User: The target is a DUF995 domain-containing protein from Alphaproteobacteria: MRFHFKSFAMLTMLVGSFTACCSAVNALEINAKNTAGILTAITDKKLINDKGYIILKSDGKIEGMSDGKSVTGDWSEKDGFYCRSMAVGDGRVDIDCQIILNTDDGLIFHRHKGAGRKVGPYKAQ

The starting nanobody, numbered sequentially rather than by an antibody scheme: DVQLVESGGGLVQAGGSLRLSCAASGFTFSDSDMYWGRQAPGKGREWVSGIRRGGDKTAYASSVKGRFTISRDNAKNTLYLQMNNLKPEDTALYYCVKADGYSPNLNPNTEFYDYWGQGTQVTVSS

This is the structural model for those sequences.
């Protein structure tokens, strides 16, 4: 399963900065290329896909919505990886550590420290 | 590495039956809940059915309940889907999914799960 940011152009404009990595007026500029730097840039920002959104909060919590179900959870940066576990509705998603890729189409989450599925793209707002 | 290999798909006339299998390896099959999903042409992925690791609880999408039966053989590391009274709207790529978490009602948001098979095509002609 992959997410696509088909509606990226609908994002609100951000005054000040624009980058080559983002095409929409409201897109968050992300210059970092490694996972730790990307996490710093996207903390407390809404990461949007076609199913909903997630927010990686600065207190280490996750909040969001996916297919009408609430998403909560915990995340951290560990050894250069994004590590998280979640509750989605009544269900749970096991902890996994991932690489985040900053691509022209948005953020891609590469599961299992880069050995698993690529999930995304997400657009940061 | 986790591998999930589906088989048993094919072309069948409406009203017919097929039995899908999913051979699992690379993990302790009997410790994992398992699911079937499908993707019809031009449509998103759809949850079809789930089964608890012990086989004692099952769940079905309303569109297939009463026609499809999920089962598992933990000794053979194999998941099954018996599909009866097939309809043209059942035409899809069918894939099995290993749990990567827990779903109390066996209907998880599999977008957050990692391990899916590549699928087996089921085509139901009218």
């Amino acid at each position: 399963m992959r997410f696509h940011f088909k509606s990226f152009a609908m994002l609100t404009m951000l005054v000040g900065s624009f980058t080559a990595c983002c095409s929409a007026v409201n897109a968050l500029e992300i210059n970092a290329k490694n996972t730790a730097g990307i996490l710093t840039a996207i903390t407390d920002k809404k990461l949007i896909n076609d199913k909903g959104y997630i927010i990686l909060k600065s207190d280490g919590k996750i909040e969001g919505m996916s297919d009408g179900k609430s998403v909560t959870g915990d995340w951290s940066e560990k050894d250069g990886f994004y590590c998280r576990s979640m509750a989605v509705g009544d269900g749970r998603v096991d902890i996994d550590c991932q690489i985040i890729l900053n691509t022209d189409d948005g953020l891609i989450f590469h599961r299992h420290k880069g050995a698993g599925r690529k999930v995304g793209p997400y657009k940061a707002q | 590495d986790v591998q999930l290999v589906e088989s048993g798909g094919g072309l069948v006339q409406a009203g017919g039956s097929l039995r899908l299998s999913c051979a699992a390896s690379g993990f302790t099959f009997s410790d994992s809940d398992m699911y079937w999903g499908r993707q019809a042409p031009g449509k998103g992925r759809e949850w079809v059915s789930g089964i608890r690791r012990g086989g004692d609880k099952t769940a079905y999408a309303s569109s297939v309940k009463g026609r499809f039966t999920i089962s598992r053989d933990n000794a053979k590391n194999t998941l099954y889907l018996q599909m009866n009274n097939l309809k043209p709207e059942d035409t899809a790529l069918y894939y099995c999914v290993k749990a990567d978490g827990y779903s109390p009602n066996l209907n998880p948001n599999t977008e957050f799960y990692d391990y899916w098979g590549q699928g087996t095509q089921v085509t139901v002609s009218s």

All structures and binding outcomes here are computed, not measured.

The first trial is Y115F, in the binder's CDR3 loop, where Tyr115 rests against target His112 and hydrogen-bonds to it. What does this do to the interaction?

Advisor: Nothing notable; the predicted interaction holds, and the starting design stays. Phe115 still lies against that histidine, so the hydrogen bond seems dispensable.

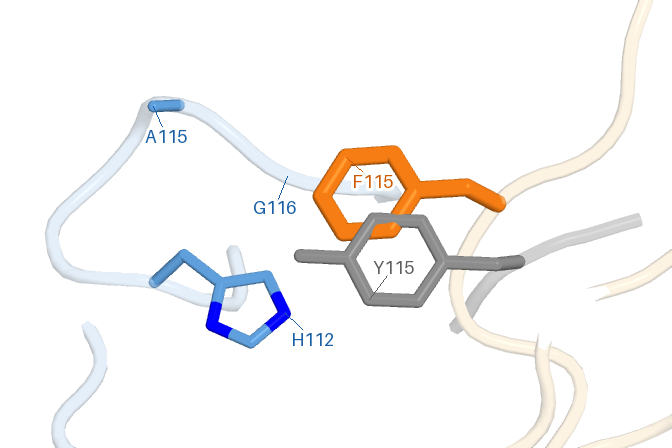
Y115F near target His112, with the old side chain gray, the new one orange and target residues blue. Each close-up shows one of several predicted models, with close polar atoms joined by dashes; the text counts only contacts that most of the models share.

User: Binder Tyr102 leans on target Arg92, and their backbones hydrogen-bond. Is Y102F worth pursuing?

Advisor: No, it is predicted to bind worse. No reliable binding arrangement emerges. The hydroxyl may matter, though the original contacts don't show why.

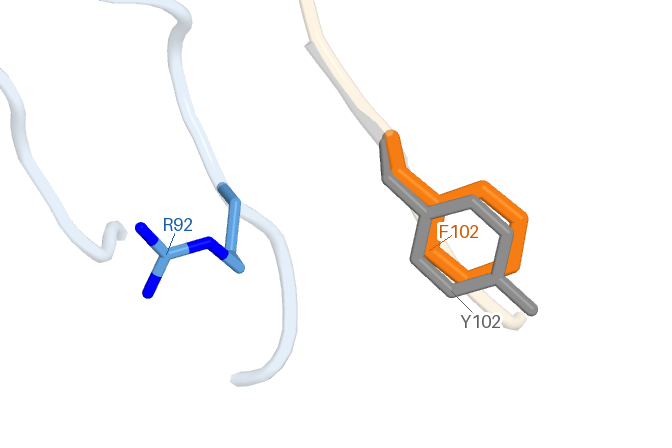
Y102F beside target Arg92.

User: Binder Ser103 grazes target Gly91. Binder Asp114 forms a salt bridge with target Arg111 and a hydrogen bond with His112, near the target's like-charged Asp96. Would S103Y with D114F outcompete the starting design?

Advisor: No, it is expected to lose badly. Its placement is uncertain. Losing the aspartate's polar bonds is a plausible cause, but either mutation could be responsible.

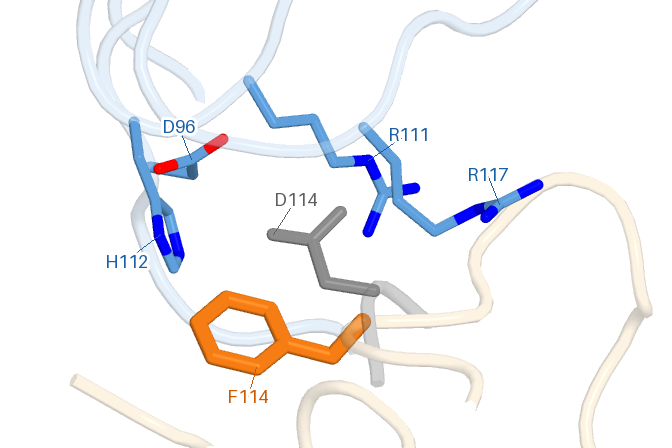
D114F among target Asp96, Arg111, His112 and Arg117.

User: Does Y102M, replacing the tyrosine against target Arg92, hurt binding?

Advisor: Yes, predicted binding suffers greatly. The new contacts can't be assigned. Since phenylalanine costs less, both the ring and its hydroxyl probably contribute.

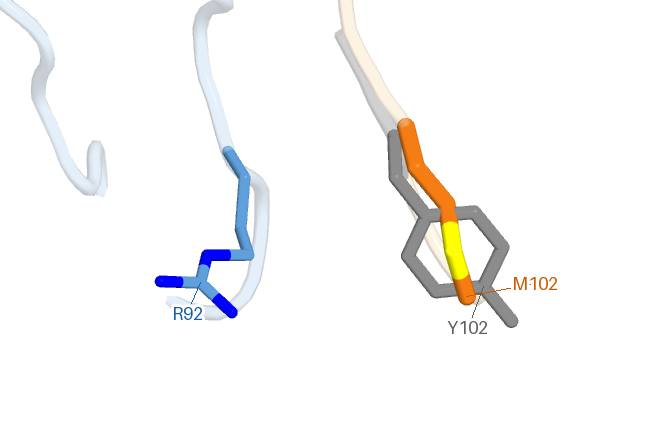
Y102M beside target Arg92.

User: Binder Tyr113 hydrogen-bonds through its backbone to target Arg117, while binder Asp114 engages target Arg111 and His112. What do Y113E and D114Q do together?

Advisor: They sharply loosen the modelled interaction, leaving no dependable pose. Losing the ring, losing the salt bridge or moving the negative charge could each explain it.

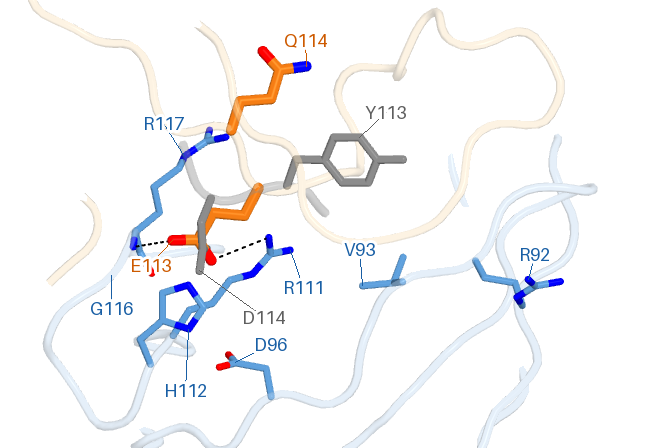
Y113E and D114Q near target Arg111, His112 and Arg117.

User: Binder Thr110 has no consistent contact with the target. Is T110N worth pursuing?

Advisor: Yes, it is predicted to bind far better and becomes the best design so far. Asn110 hydrogen-bonds to target Arg117 through both backbone and side chain, probably because the amide reaches farther than threonine's hydroxyl. The pose shifts too: binder Glu111 settles onto target Met86 and Val88, while binder Phe112 leaves target Ser66 and Met86.

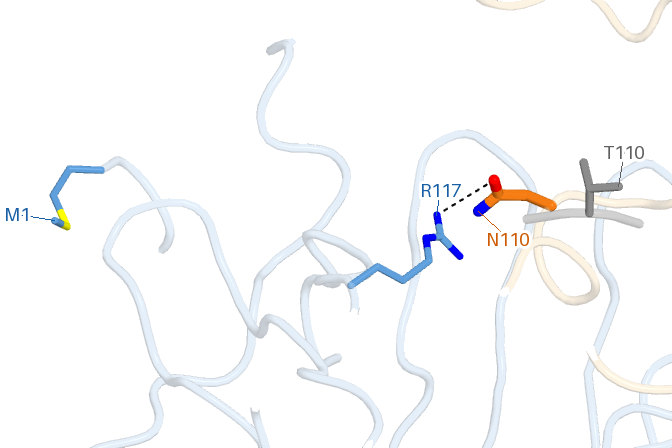
T110N with target Met1 and Arg117.

User: Binder Asn109 hydrogen-bonds to the backbone of target Ser66 and touches Val88. Would adding N109S outcompete the best design so far?

Advisor: Plausibly not; the predictions look evenly matched, so it isn't kept. Ser109 only brushes target Asp67 and Val88, suggesting that the asparagine's contacts add little.

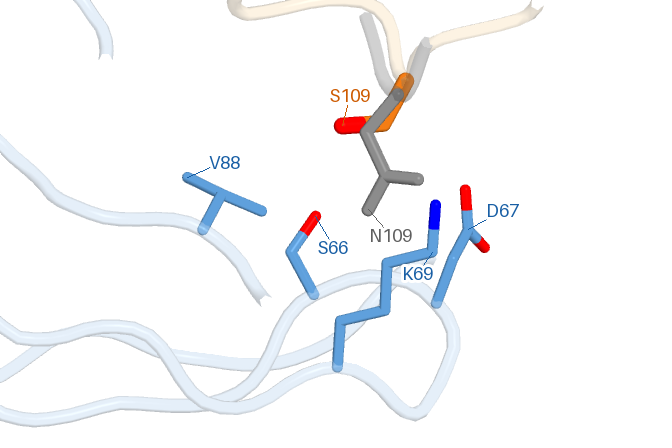
N109S near target Ser66, Asp67, Lys69 and Val88.

User: Binder Asp114 still pairs with target Arg111 and bonds to His112. Does D114R hurt binding?

Advisor: Yes, the computed loss is large. No settled pose emerges, but a positive side chain would likely repel the arginine that aspartate attracts.

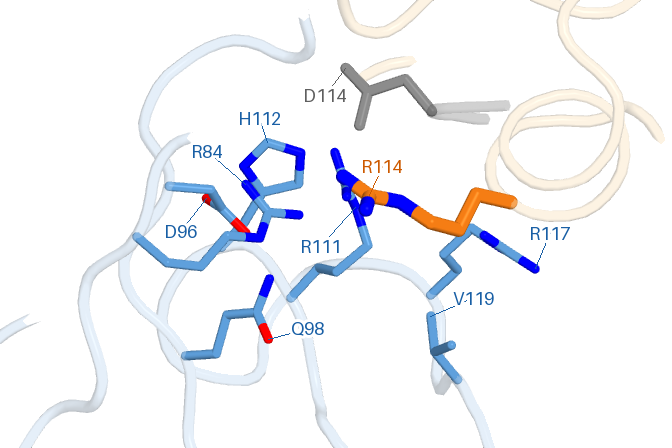
D114R laid onto the earlier design's pose, near target Asp96, Arg111 and His112.

User: Binder Asn109 contacts target Ser66 and Val88, and binder Asn110 bonds to target Arg117. What does N109S with N110D do?

Advisor: It tightens the predicted interaction, and both mutations carry forward. Asp110 keeps the backbone bond, forms a salt bridge with target Arg117 and rests against target Lys51. Ser109 skims target Lys69 and Val88. Because N109S alone is neutral, the gain probably comes from placing an acid near these basic residues.

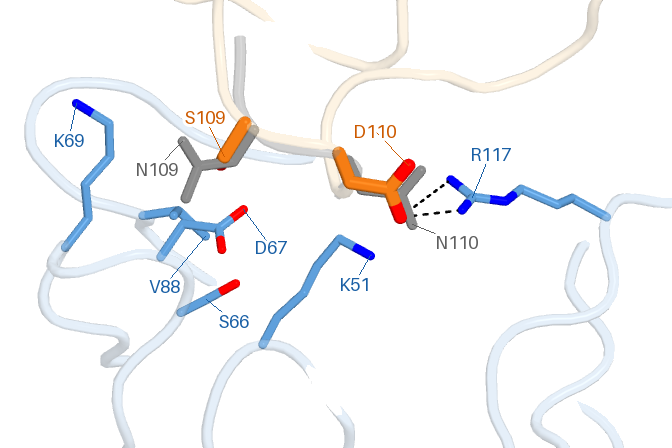
N109S and N110D with target Lys51, Lys69, Val88 and Arg117.

User: Binder Asp100 now makes a salt bridge with target Arg111 and bonds to the backbone of target Asp94, despite their like charges. Binder Tyr102 keeps its backbone pairing with target Arg92. Is D100R with Y102D worth pursuing?

Advisor: No, it is predicted to bind far worse, with no trustworthy placement. Reversing the charge may repel target Arg111, but other replacements of the tyrosine are costly alone, so the blame can't be divided.

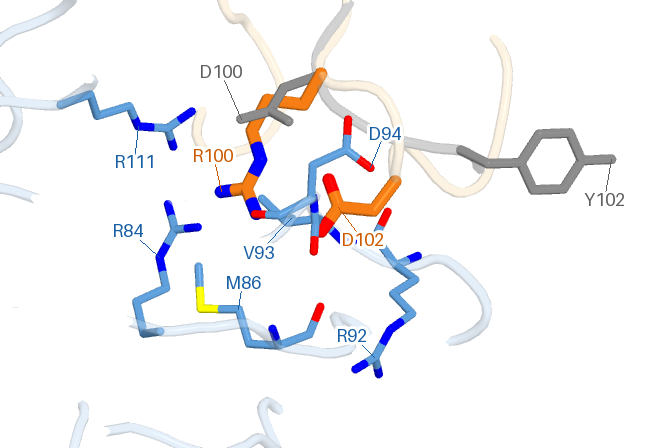
D100R and Y102D laid onto the earlier design's pose, near target Arg92, Asp94 and Arg111.

User: Binder Glu111 hydrogen-bonds to target Ser66, lies across Met86 and Val88, and bonds through its backbone to target Arg111. Would E111I outcompete the best design so far?

Advisor: No, it is expected to lose by a wide margin. Ile111 keeps the hydrophobic contacts but loses those hydrogen bonds, and binder Asp110 loses its salt bridge to target Arg117. Packing alone appears insufficient here.

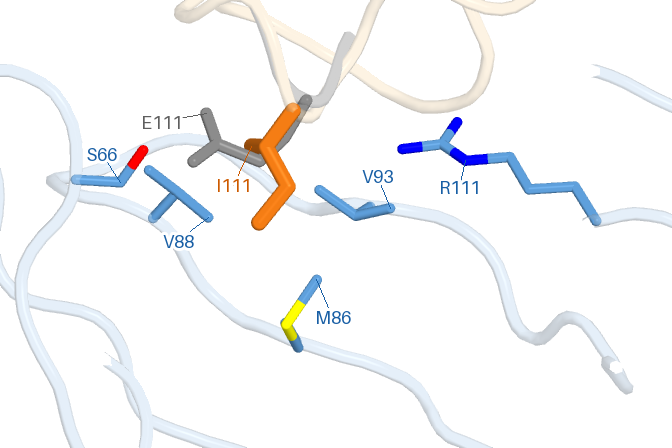
E111I against target Ser66, Met86, Val88 and Arg111.

User: Binder Tyr113 meets target Arg117 through a backbone hydrogen bond. Does Y113F hurt binding?

Advisor: Yes, it weakens predicted binding. Phe113 keeps that bond, while binder Asp100 loses its bond to the backbone of target Asp94. The local contacts don't explain the hydroxyl's value.

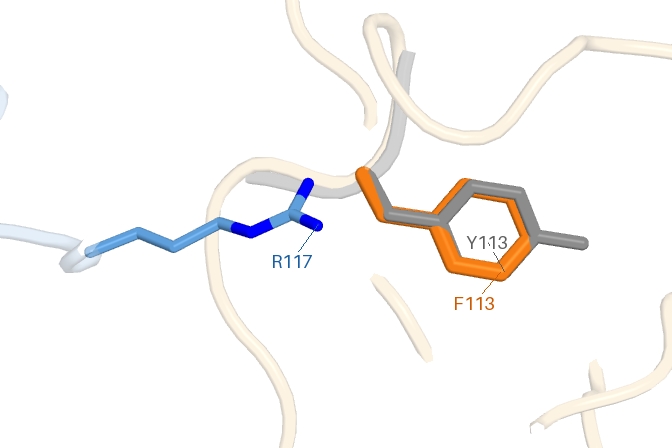
Y113F beside target Arg117.

User: Binder Tyr115 now sits against target His112 and Gly116. What does Y115T do to the interaction?

Advisor: Nothing notable in the predictions, so tyrosine stays. Thr115 makes no lasting contact, while binder Pro104 picks up target Gly91. As with Y115F, the position looks tolerant.

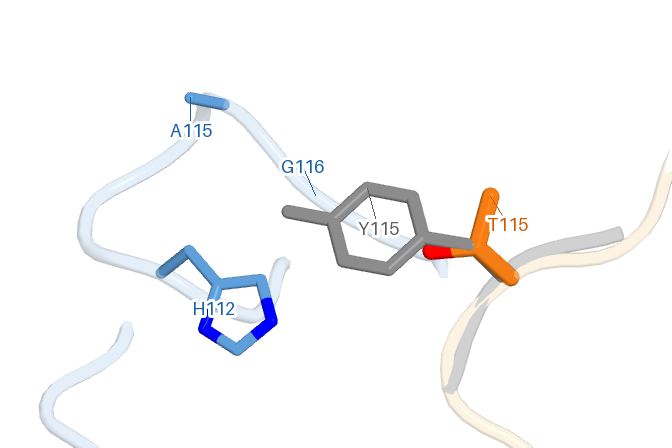
Y115T near target His112, Ala115 and Gly116.

User: Is E111H worth pursuing? It replaces the glutamate touching target Ser66, Met86, Val88 and Arg111.

Advisor: No, computed binding is far worse. His111 keeps the packing and bonds to target Ser66, but loses the backbone bond to target Arg111. Isoleucine loses it too, so that bond, or glutamate's charge and shape, may be what counts.

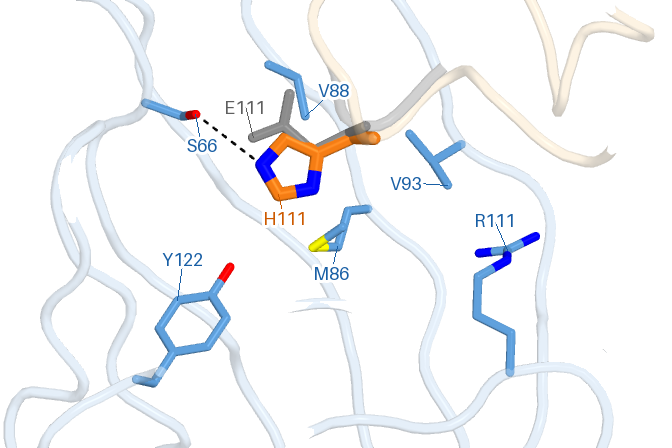
E111H against target Ser66, Met86, Val88 and Arg111.

User: Binder Phe112 nestles against target Val88, Gly91, Arg92 and Val93. Would F112Q outcompete the best design so far?

Advisor: Yes, the predictions suggest it would, and it carries forward. Gln112 trades that packing for a hydrogen bond to the backbone of target Arg92. Binder Ser109 now rests on target Val88, and binder Asp110 gains a salt bridge with target Lys51. The slimmer polar side chain may satisfy exposed backbone while letting its neighbors settle.

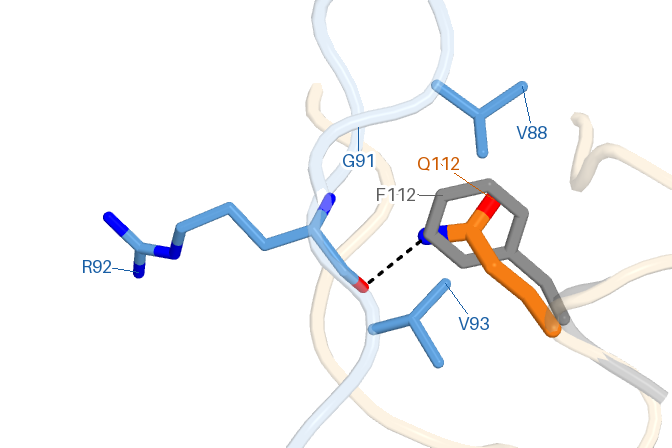
F112Q with target Val88, Gly91, Arg92 and Val93.

User: Binder Asn107 has no persistent target contact in this design. Does N107K hurt binding?

Advisor: No, predicted binding is essentially unchanged, and asparagine stays. Lys107 doesn't engage the target either, which probably explains it. Binder Asp110 loses its salt bridge with target Lys51, so that pairing seems optional.

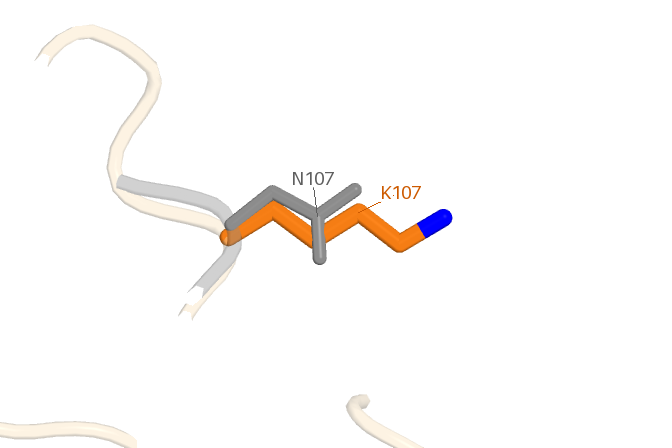
N107K, with no target residue close enough to draw.

User: Binder Pro104 touches target Asp90, and binder Gln112 bonds to the backbone of target Arg92. What do P104M and Q112Y do together?

Advisor: They loosen the modelled interaction. Met104 still touches target Asp90, while Tyr112 hydrogen-bonds to the backbones of target Val88, Gly91 and Arg92 and presses against them and Val93. Binder Ser109 leaves target Val88. Losing proline's rigidity or restoring a bulky ring might outweigh the added contacts; this trial can't separate them.

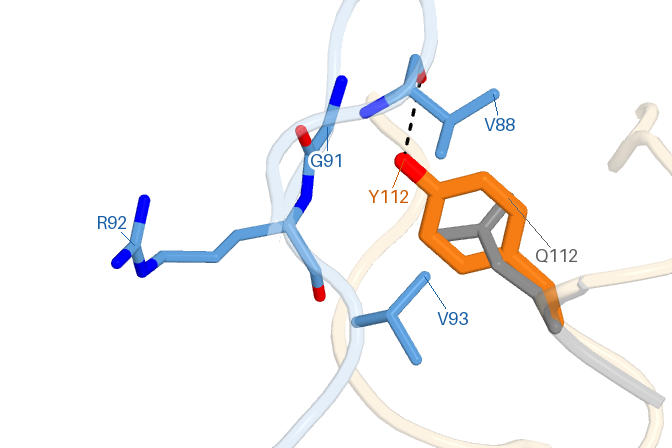
Q112Y with target Val88, Gly91, Arg92 and Val93.

User: Binder Pro104 rests on target Asp90, and binder Asp114 now just hydrogen-bonds to target His112. Is P104Q with D114S worth pursuing?

Advisor: No, it is predicted to bind far worse. Gln104 hardly reaches target Asp90, and Ser114 only grazes target Arg111, His112 and Arg117. Binder Asp100 also loses its bonds to target Asp94 and Arg111. Either mutation may unsettle the wider loop.

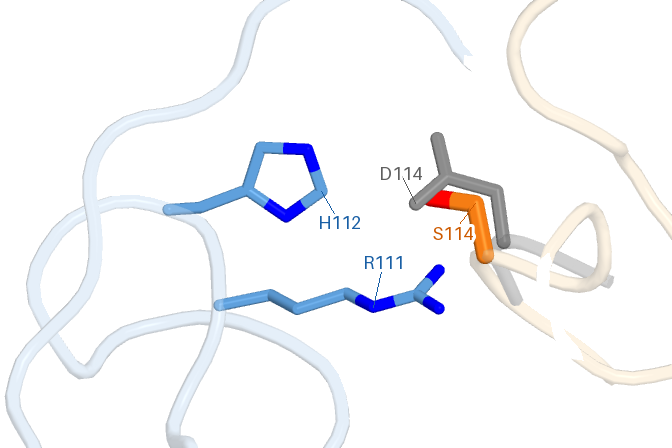
D114S near target Arg111 and His112.

User: Which design is best overall?

Advisor: The one carrying N109S, T110D and F112Q relative to the start. It has a confidently modelled interface and far better predicted binding: DVQLVESGGGLVQAGGSLRLSCAASGFTFSDSDMYWGRQAPGKGREWVSGIRRGGDKTAYASSVKGRFTISRDNAKNTLYLQMNNLKPEDTALYYCVKADGYSPNLNPSDEQYDYWGQGTQVTVSS

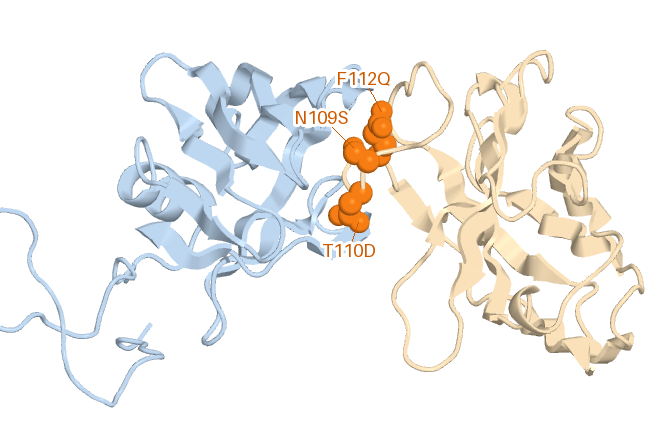
The final complex, with the target pale blue, the binder pale orange and side chains that differ from the start as orange spheres.

User: What does this target want from a binder?

Advisor: The predictions favor a CDR3 that brings acidic side chains to the target's basic residues and hydrogen-bonds to its exposed backbone. On the binder, that means Asp110 facing target Arg117, Glu111 lying over target Met86 and Val88, and glutamine rather than phenylalanine at 112, reaching the backbone of target Arg92. They also favor keeping binder Tyr102 and Tyr113 with their hydroxyls, and Asp114 beside target His112. Binder Asp100 and Pro104 look worth keeping, though neither is changed alone.

Binder positions 107, 109 and 115 tolerate the substitutions tried. The predictions argue against a positive charge near target Arg111, against swapping binder Glu111 for isoleucine or histidine even though the packing survives, and against assuming that more contacts mean a higher predicted affinity.